# Mutating a nanobody against a Cytophagales glyoxalase

Target, a glyoxalase from Cytophagales (possibly a single domain): MNQKDKWLLALRPEISTSPALNLAEEFQNSVLRPILKFQHERISALFQAHIQKRKVNLSGISLEARKDYVEAAFHKDLALRHQLIGLALALMTEKEWLAFSSDKELARRLNNLLVQRIQSTLP

Starting nanobody: EVQLVESGGGQVETGGSLRLSCQASGSNFDNFRAAWFRQRPGKEREFVATIGAFTDTTTYGSSVKGRFTISRDNAKSTVYLQMNSLKPEDTAVYYCYALNTGGPSWGQGTQVTVSS

The predicted pose of the binder on its target:
């Protein structure tokens, strides 16, 4: 394991100790969740910048409507989506990136976690 | 399919040491979580140690923390359990566990007996 990968692993918060039911769940819990927790403030900041640029006012609508906006924005705004995905990819080790890039299920899990994390920041 | 073969079990005196090995064979050995479980006489199988598939993060059961060390040699597809300061209550059948893309696999177990 190279020195960069050692630093990347050292940055992460503590993770679950329970055995996963499958390898995709293992990746989600041991790689994706810790990386996104570490990146939480920047993920939130990127979404707030997106709202400001598009002049969207979310304060006058229900929580459910705000959550729906997040999901739609993530799906339709390619610039926002790629910026958010990039935050996670940049912090993967070589082994993790090779696993991620070879399995579409892991990409789907990352997308879901990003949407859920942004939704959790809503008032 | 993944086949797991444990070795290194045996009899040792209290305070002694043993090193268990688990040789994994079969396809798709790039990424796997490994673990050791044990079954003491008259007890349910219990967690001993695990090493993560992607991060090599290790976690231990409270009764073995500080005495046992799990490690892995990916080049040899082998998982180890170094057991130090052994106690009679460590007497058990020790099972290797691995989780990869094909799902979970278990070894047949190796007996460890710690005498007074």
């Amino acid at each position: 394991m190279n020195q960069k990968d050692k630093w990347l692993l050292a940055l992460r918060p503590e993770i679950s100790t329970s055995p996963a039911l499958n390898l995709a769940e293992e990746f989600q819990n041991s790689v994706l969740r810790p990386i996104l927790k570490f990146q939480h403030e920047r993920i939130s900041a990127l979404f707030q910048a997106h709202i400001q640029k598009r002049k969207v006012n979310l304060s006058g609508i229900s929580l459910e409507a705000r959550k729906d906006y997040v999901e739609a924005a993530f799906h339709k705004d390619l610039a926002l989506r790629h910026q958010l995905i990039g935050l996670a990819l940049a912090l993967m080790t070589e082994k993790e990136w090779l696993a991620f890039s070879s399995d579409k299920e892991l990409a789907r899990r990352l997308n879901n976690l990003l949407v859920q994390r942004i939704q959790s920041t809503l008032p | 399919e993944v086949q797991l073969v444990e070795s290194g079990g045996g009899q040792v005196e209290t305070g002694g040491s043993l090193r268990l090995s688990c040789q994994a064979s079969g396809s798709n050995f790039d990424n796997f979580r490994a673990a050791w479980f044990r079954q003491r006489p008259g007890k349910e199988r219990e967690f001993v140690a695990t090493i993560g598939a992607f991060t090599d993060t290790t976690t231990y059961g409270s009764s073995v923390k500080g005495r046992f060390t799990i490690s892995r040699d990916n080049a040899k597809s082998t998982v180890y359990l170094q057991m130090n300061s052994l106690k009679p209550e460590d007497t058990a059948v020790y099972y290797c566990y691995a989780l990869n893309t094909g799902g979970p696999s278990w070894g047949q177990g190796t007996q460890v007996t710690v005498s007074s």

The site on the target combines helical residues, including L23, E26, F27 and K95, with a loop running through I15 to N22. Numbering is sequential along each chain rather than following an antibody scheme. Every structure and outcome here is computed, and none is measured. The starting nanobody has no reliably modelled position on the target, so its contacts are unknown.

## F54M

Q: Binder F54, in CDR2, has no established contacts. Briefly, what does F54M do to predicted binding?

A: It impairs it, and the placement stays uncertain. Methionine is also hydrophobic, so the rigid aromatic ring may be what matters.

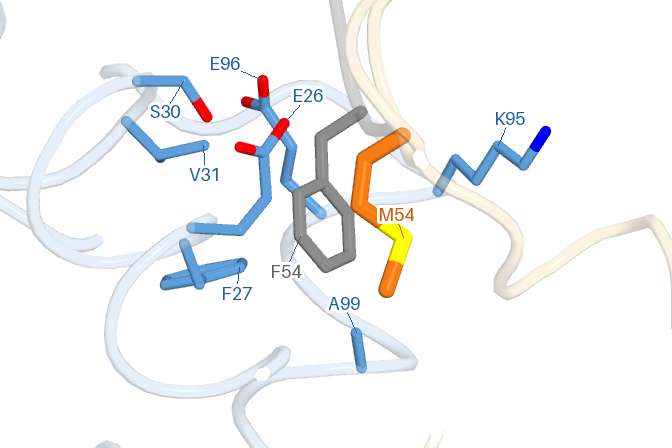
F54M near target E26, F27, V31 and K95, with the old side chain gray, the new one orange and target residues blue. These views use one predicted model apiece and draw its polar contacts as dashes; the text goes by what most predictions agree on, which may be fewer bonds.

## N31G

Q: Binder N31, in CDR1, has no known partner. Is the N31G variant predicted to be a stronger binder?

A: No, it is predicted to be weaker, again without a dependable pose. Glycine might loosen the loop, but no contacts support an explanation.

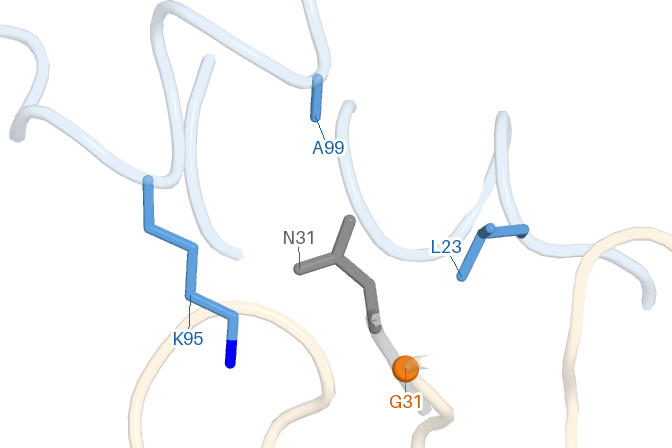
N31G with target L23, K95 and A99.

## F54H and T59F

Q: Neither binder F54 nor T59, both in CDR2, has defined contacts. How should the F54H/T59F variant rank against the best design so far?

A: Below it in predicted binding, with no settled pose. Position 54 gets a more polar ring and position 59 a bulky one, and either could be responsible.

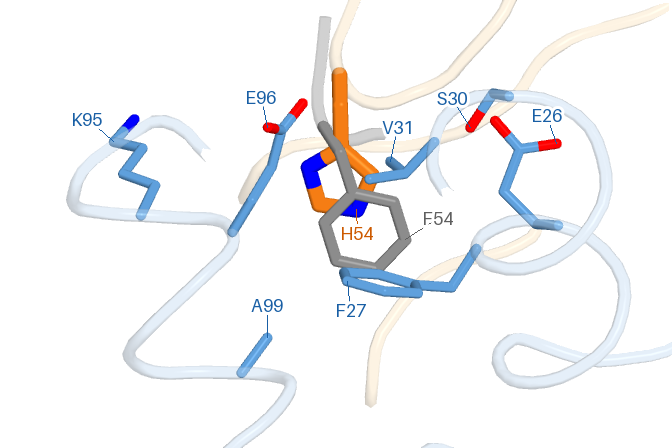
F54H with target residues including E26, F27, V31 and K95.

## Y97D

Q: Binder Y97, at the base of CDR3, has no assigned contacts. Does Y97D weaken the modelled interaction?

A: Yes, it weakens it, and the pose remains unresolved. Replacing a large ring with a short acid may remove support for the loop.

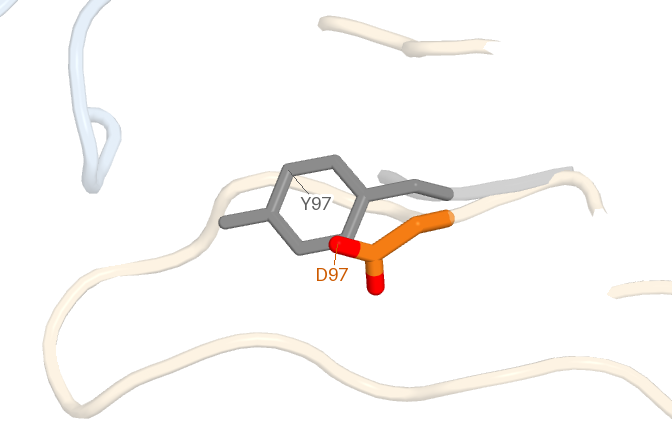
Y97D, with the old binder laid onto the new pose and no target residue close enough to draw.

## T59V and Y97R

Q: Binder T59 and Y97 have no known partners. Would the T59V/Y97R variant be expected to bind less well than the best design so far?

A: Yes, less well, and it cannot be placed reliably. Both variants that put a charge at 97 fare worse, although here the loss of the T59 hydroxyl could also contribute.

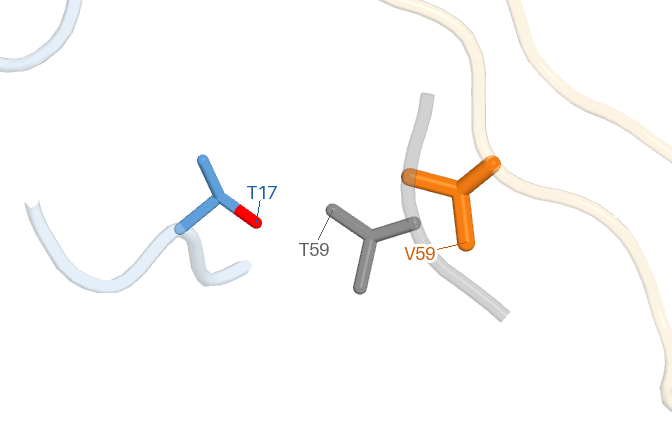
T59V with target T17.

## F54G

Q: The contacts of binder F54 are still undefined. In brief, how does F54G affect predicted binding?

A: It impairs it, and no clear pose emerges. Together with the methionine and histidine variants, this suggests that position 54 prefers a large, nonpolar ring.

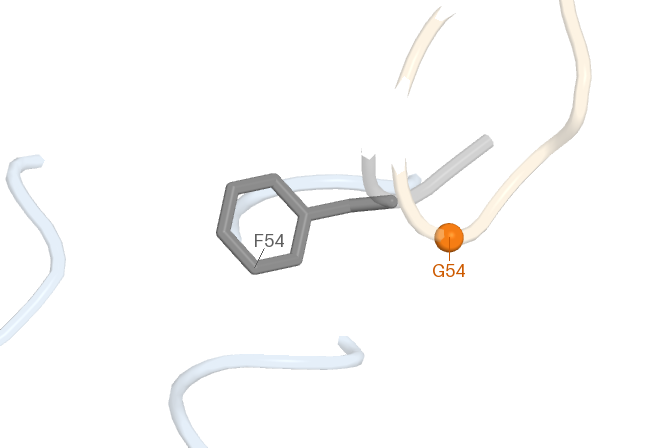
F54G, with the old binder laid onto the new pose and no target residue within drawing range.

## T59S

Q: Binder T59 has no established partner. Is the T59S variant a stronger binder in the prediction?

A: No, it is expected to bind about as well, with the pose still uncertain. Serine keeps the hydroxyl, so threonine's methyl group seems dispensable at this stage. The starting design remains the best so far.

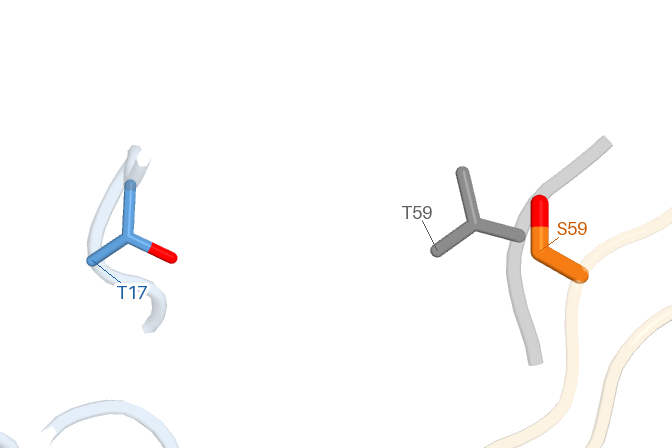
T59S with target T17.

## L99E and N100S

Q: Binder L99 and N100, in CDR3, have no defined contacts. Where should the L99E/N100S variant rank against the best design so far?

A: Below it in predicted binding, and without a trustworthy pose. Exchanging hydrophobic leucine for an acid is a plausible cost, but its effect cannot be separated from that of N100S.

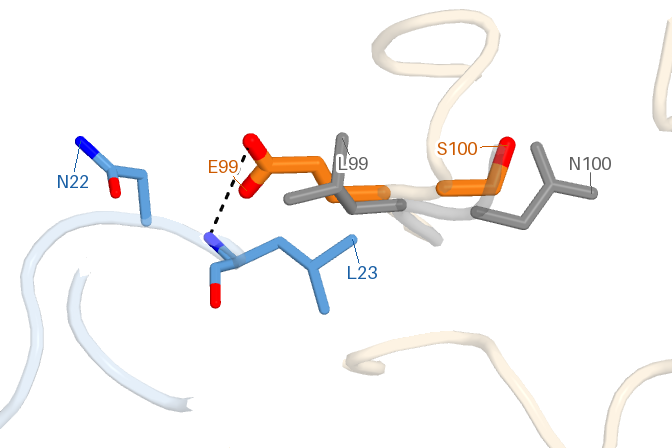
L99E and N100S with target N22 and L23, the old binder laid onto the new pose.

## P104K

Q: Binder P104, in CDR3, has no known contacts. Does P104K weaken the predicted interaction?

A: No, the modelled interaction tightens, and P104K is carried forward. The nanobody now has a credible pose, with K104 grazing target L21. So light a contact explains little, though lysine's long, flexible side chain may help the loop settle.

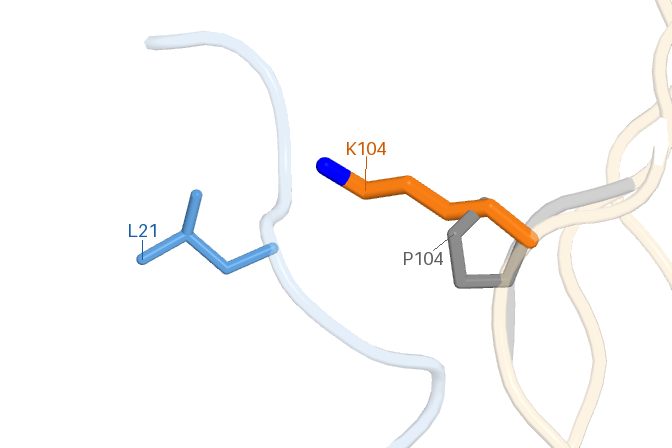
P104K with target L21.

## K104V

Q: Binder K104 lightly touches target L21. Would the K104V variant be expected to bind less well than the best design so far?

A: Yes, less well, and the pose becomes uncertain again. Removing proline is apparently not enough. Lysine's reach or charge probably supplies something that short, branched valine cannot.

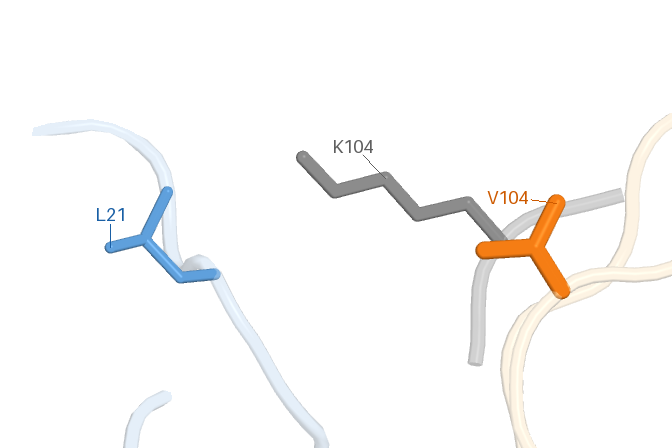
K104V with target L21.

## N100T and T101S

Q: Binder N100 and T101, in CDR3, each brush target L23. Briefly, what do N100T and T101S together do to predicted binding?

A: They improve it, and both are kept. T100 and S101 still only brush L23, so the contacts neither explain the gain nor show which mutation produces it.

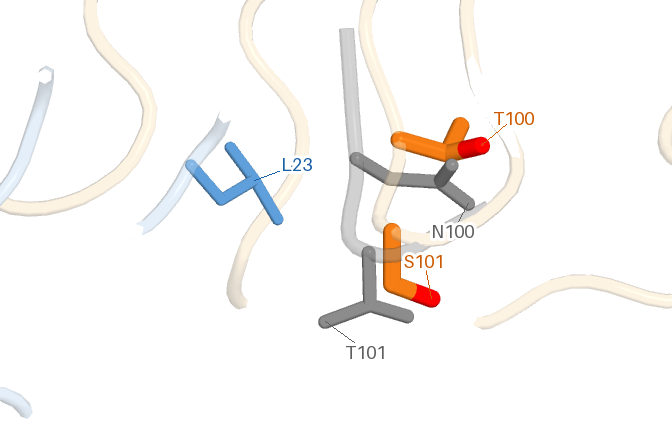
N100T and T101S with target L23.

## R33I

Q: Binder R33, in CDR1, lies against target E26 and forms a salt bridge with it. Is the R33I variant predicted to be a stronger binder?

A: No, it is predicted to be far weaker, and its placement is no longer reliable. Isoleucine cannot pair with a carboxylate, which suggests that the salt bridge anchors the interface.

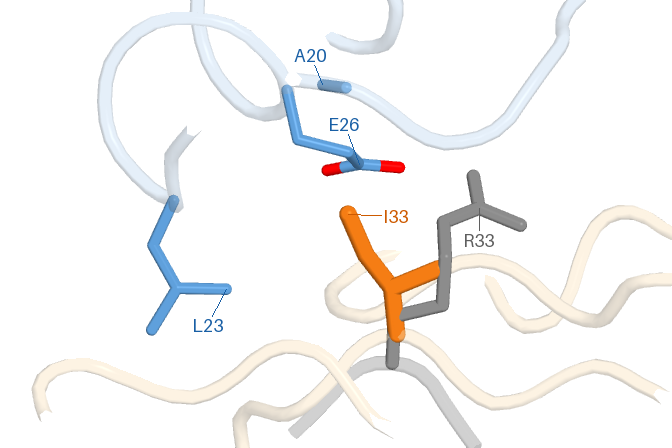
R33I with target A20, L23 and E26.

## L99A

Q: Binder L99 rests against target L21 and N22. How should the L99A variant rank against the best design so far?

A: Far below it in predicted binding, with no dependable pose left. Alanine is probably too short to cover this part of the target loop. A need for hydrophobic bulk would also fit the earlier L99E/N100S result.

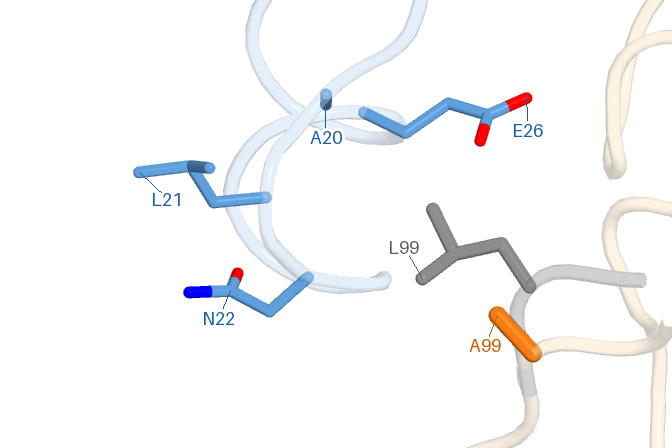
L99A with target A20, L21, N22 and E26.

## A34G

Q: Binder A34, in CDR1, makes no consistent target contact. Does A34G weaken the modelled interaction?

A: No, the predicted interaction tightens, and A34G is retained. G34 has no consistent contact either, but binder L99 gains packing against target L23. The effect is probably indirect, with the missing methyl group letting neighboring residues shift.

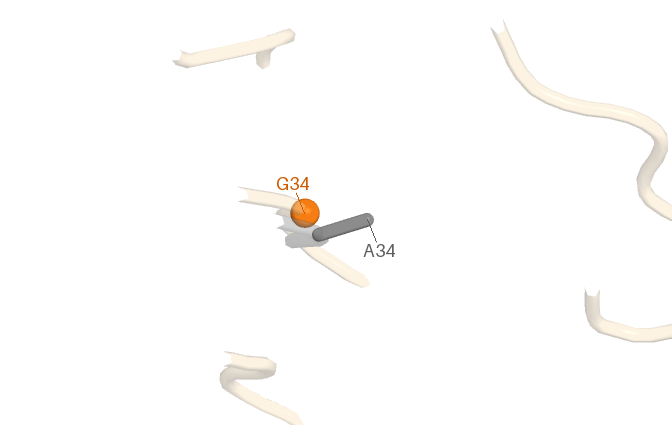
A34G, with no target residue near enough to draw.

## A53I

Q: Binder A53, in CDR2, sits against target E26 and hydrogen-bonds through its backbone to target E26 and K95. Would the A53I variant be expected to bind less well than the best design so far?

A: Yes, far less well, and a clear pose is lost. Branched isoleucine likely crowds a spot where the backbone must come close to make those bonds.

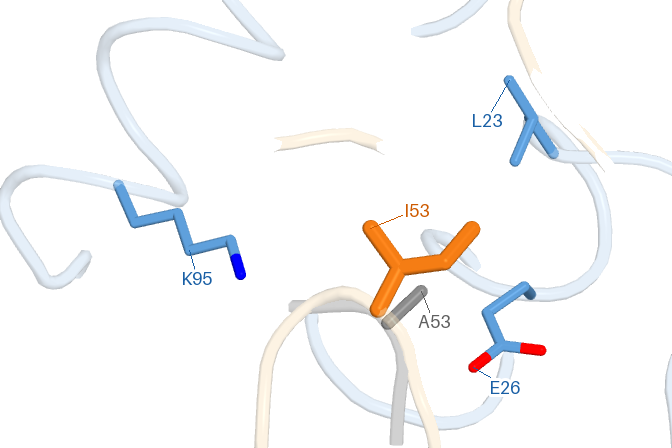
A53I with target L23, E26 and K95.

## D30K and G52L

Q: Binder D30, in CDR1, has no consistent contact, while G52, in CDR2, just grazes target E26. In short, how do D30K and G52L together affect predicted binding?

A: They improve it, and both are kept. L52 packs against target T17 and E26, while K30 only brushes target K95. Binder R33 gains hydrogen bonds to the backbone of target T17 and S18, and binder T55 now packs against target I15, although binder A53 loses its packing on E26. Leucine plausibly fills a gap beside the target loop, but neither mutation is tested alone.

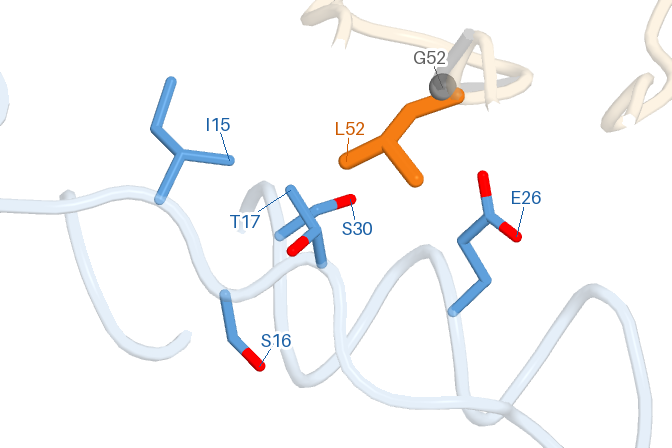
G52L with target I15, S16, T17, E26 and S30.

## The resulting design

The best design overall carries D30K, A34G, G52L, N100T, T101S and P104K. Its predicted binding is far better than that of the start, though the modelled interface is only moderately confident.

Final sequence: EVQLVESGGGQVETGGSLRLSCQASGSNFKNFRGAWFRQRPGKEREFVATILAFTDTTTYGSSVKGRFTISRDNAKSTVYLQMNSLKPEDTAVYYCYALTSGGKSWGQGTQVTVSS

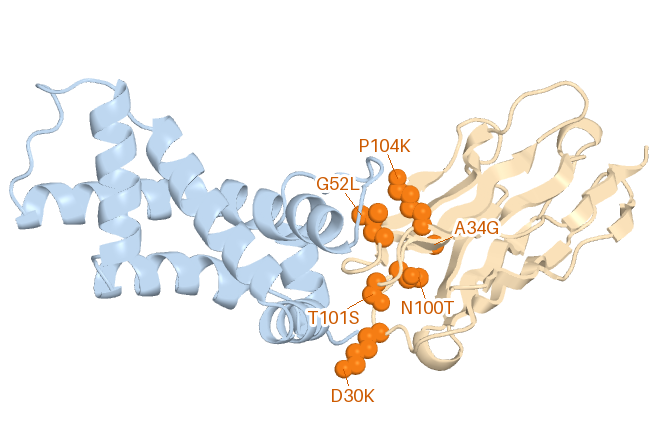
The whole final complex, with the target pale blue, the binder pale orange and side chains that differ from the start as orange spheres.

## What this target wants

The predictions favor a binder organized around target E26. Arginine at binder position 33 pairs with this acid and hydrogen-bonds to the backbone of target T17 and S18. A small residue at binder position 53 lets the backbone reach target E26 and K95.

Hydrophobic packing surrounds this polar center. Binder position 54 favors phenylalanine, which in the final model meets target L23, E26, F27, V31 and A99. Binder position 99 favors leucine, against target A20, N22 and L23. Binder L52 covers target T17 and E26, while threonine at 59 also meets T17, and serine appears tolerable there. Lysine is preferred at binder position 104, beside target L21, and glycine at 34.

Binder T55 packs against target L9, I15 and S30, and binder D56 forms a salt bridge with target K95, but neither is varied here. Binder framework residue R72 lies near target K95, a possible repulsion that is also untested.

The predictions argue most strongly against replacing binder R33 with a hydrophobic residue, shortening L99 or adding bulk at 53. They also disfavor losing the phenyl ring at 54, a charge at 97, glycine at 31 and valine at 104.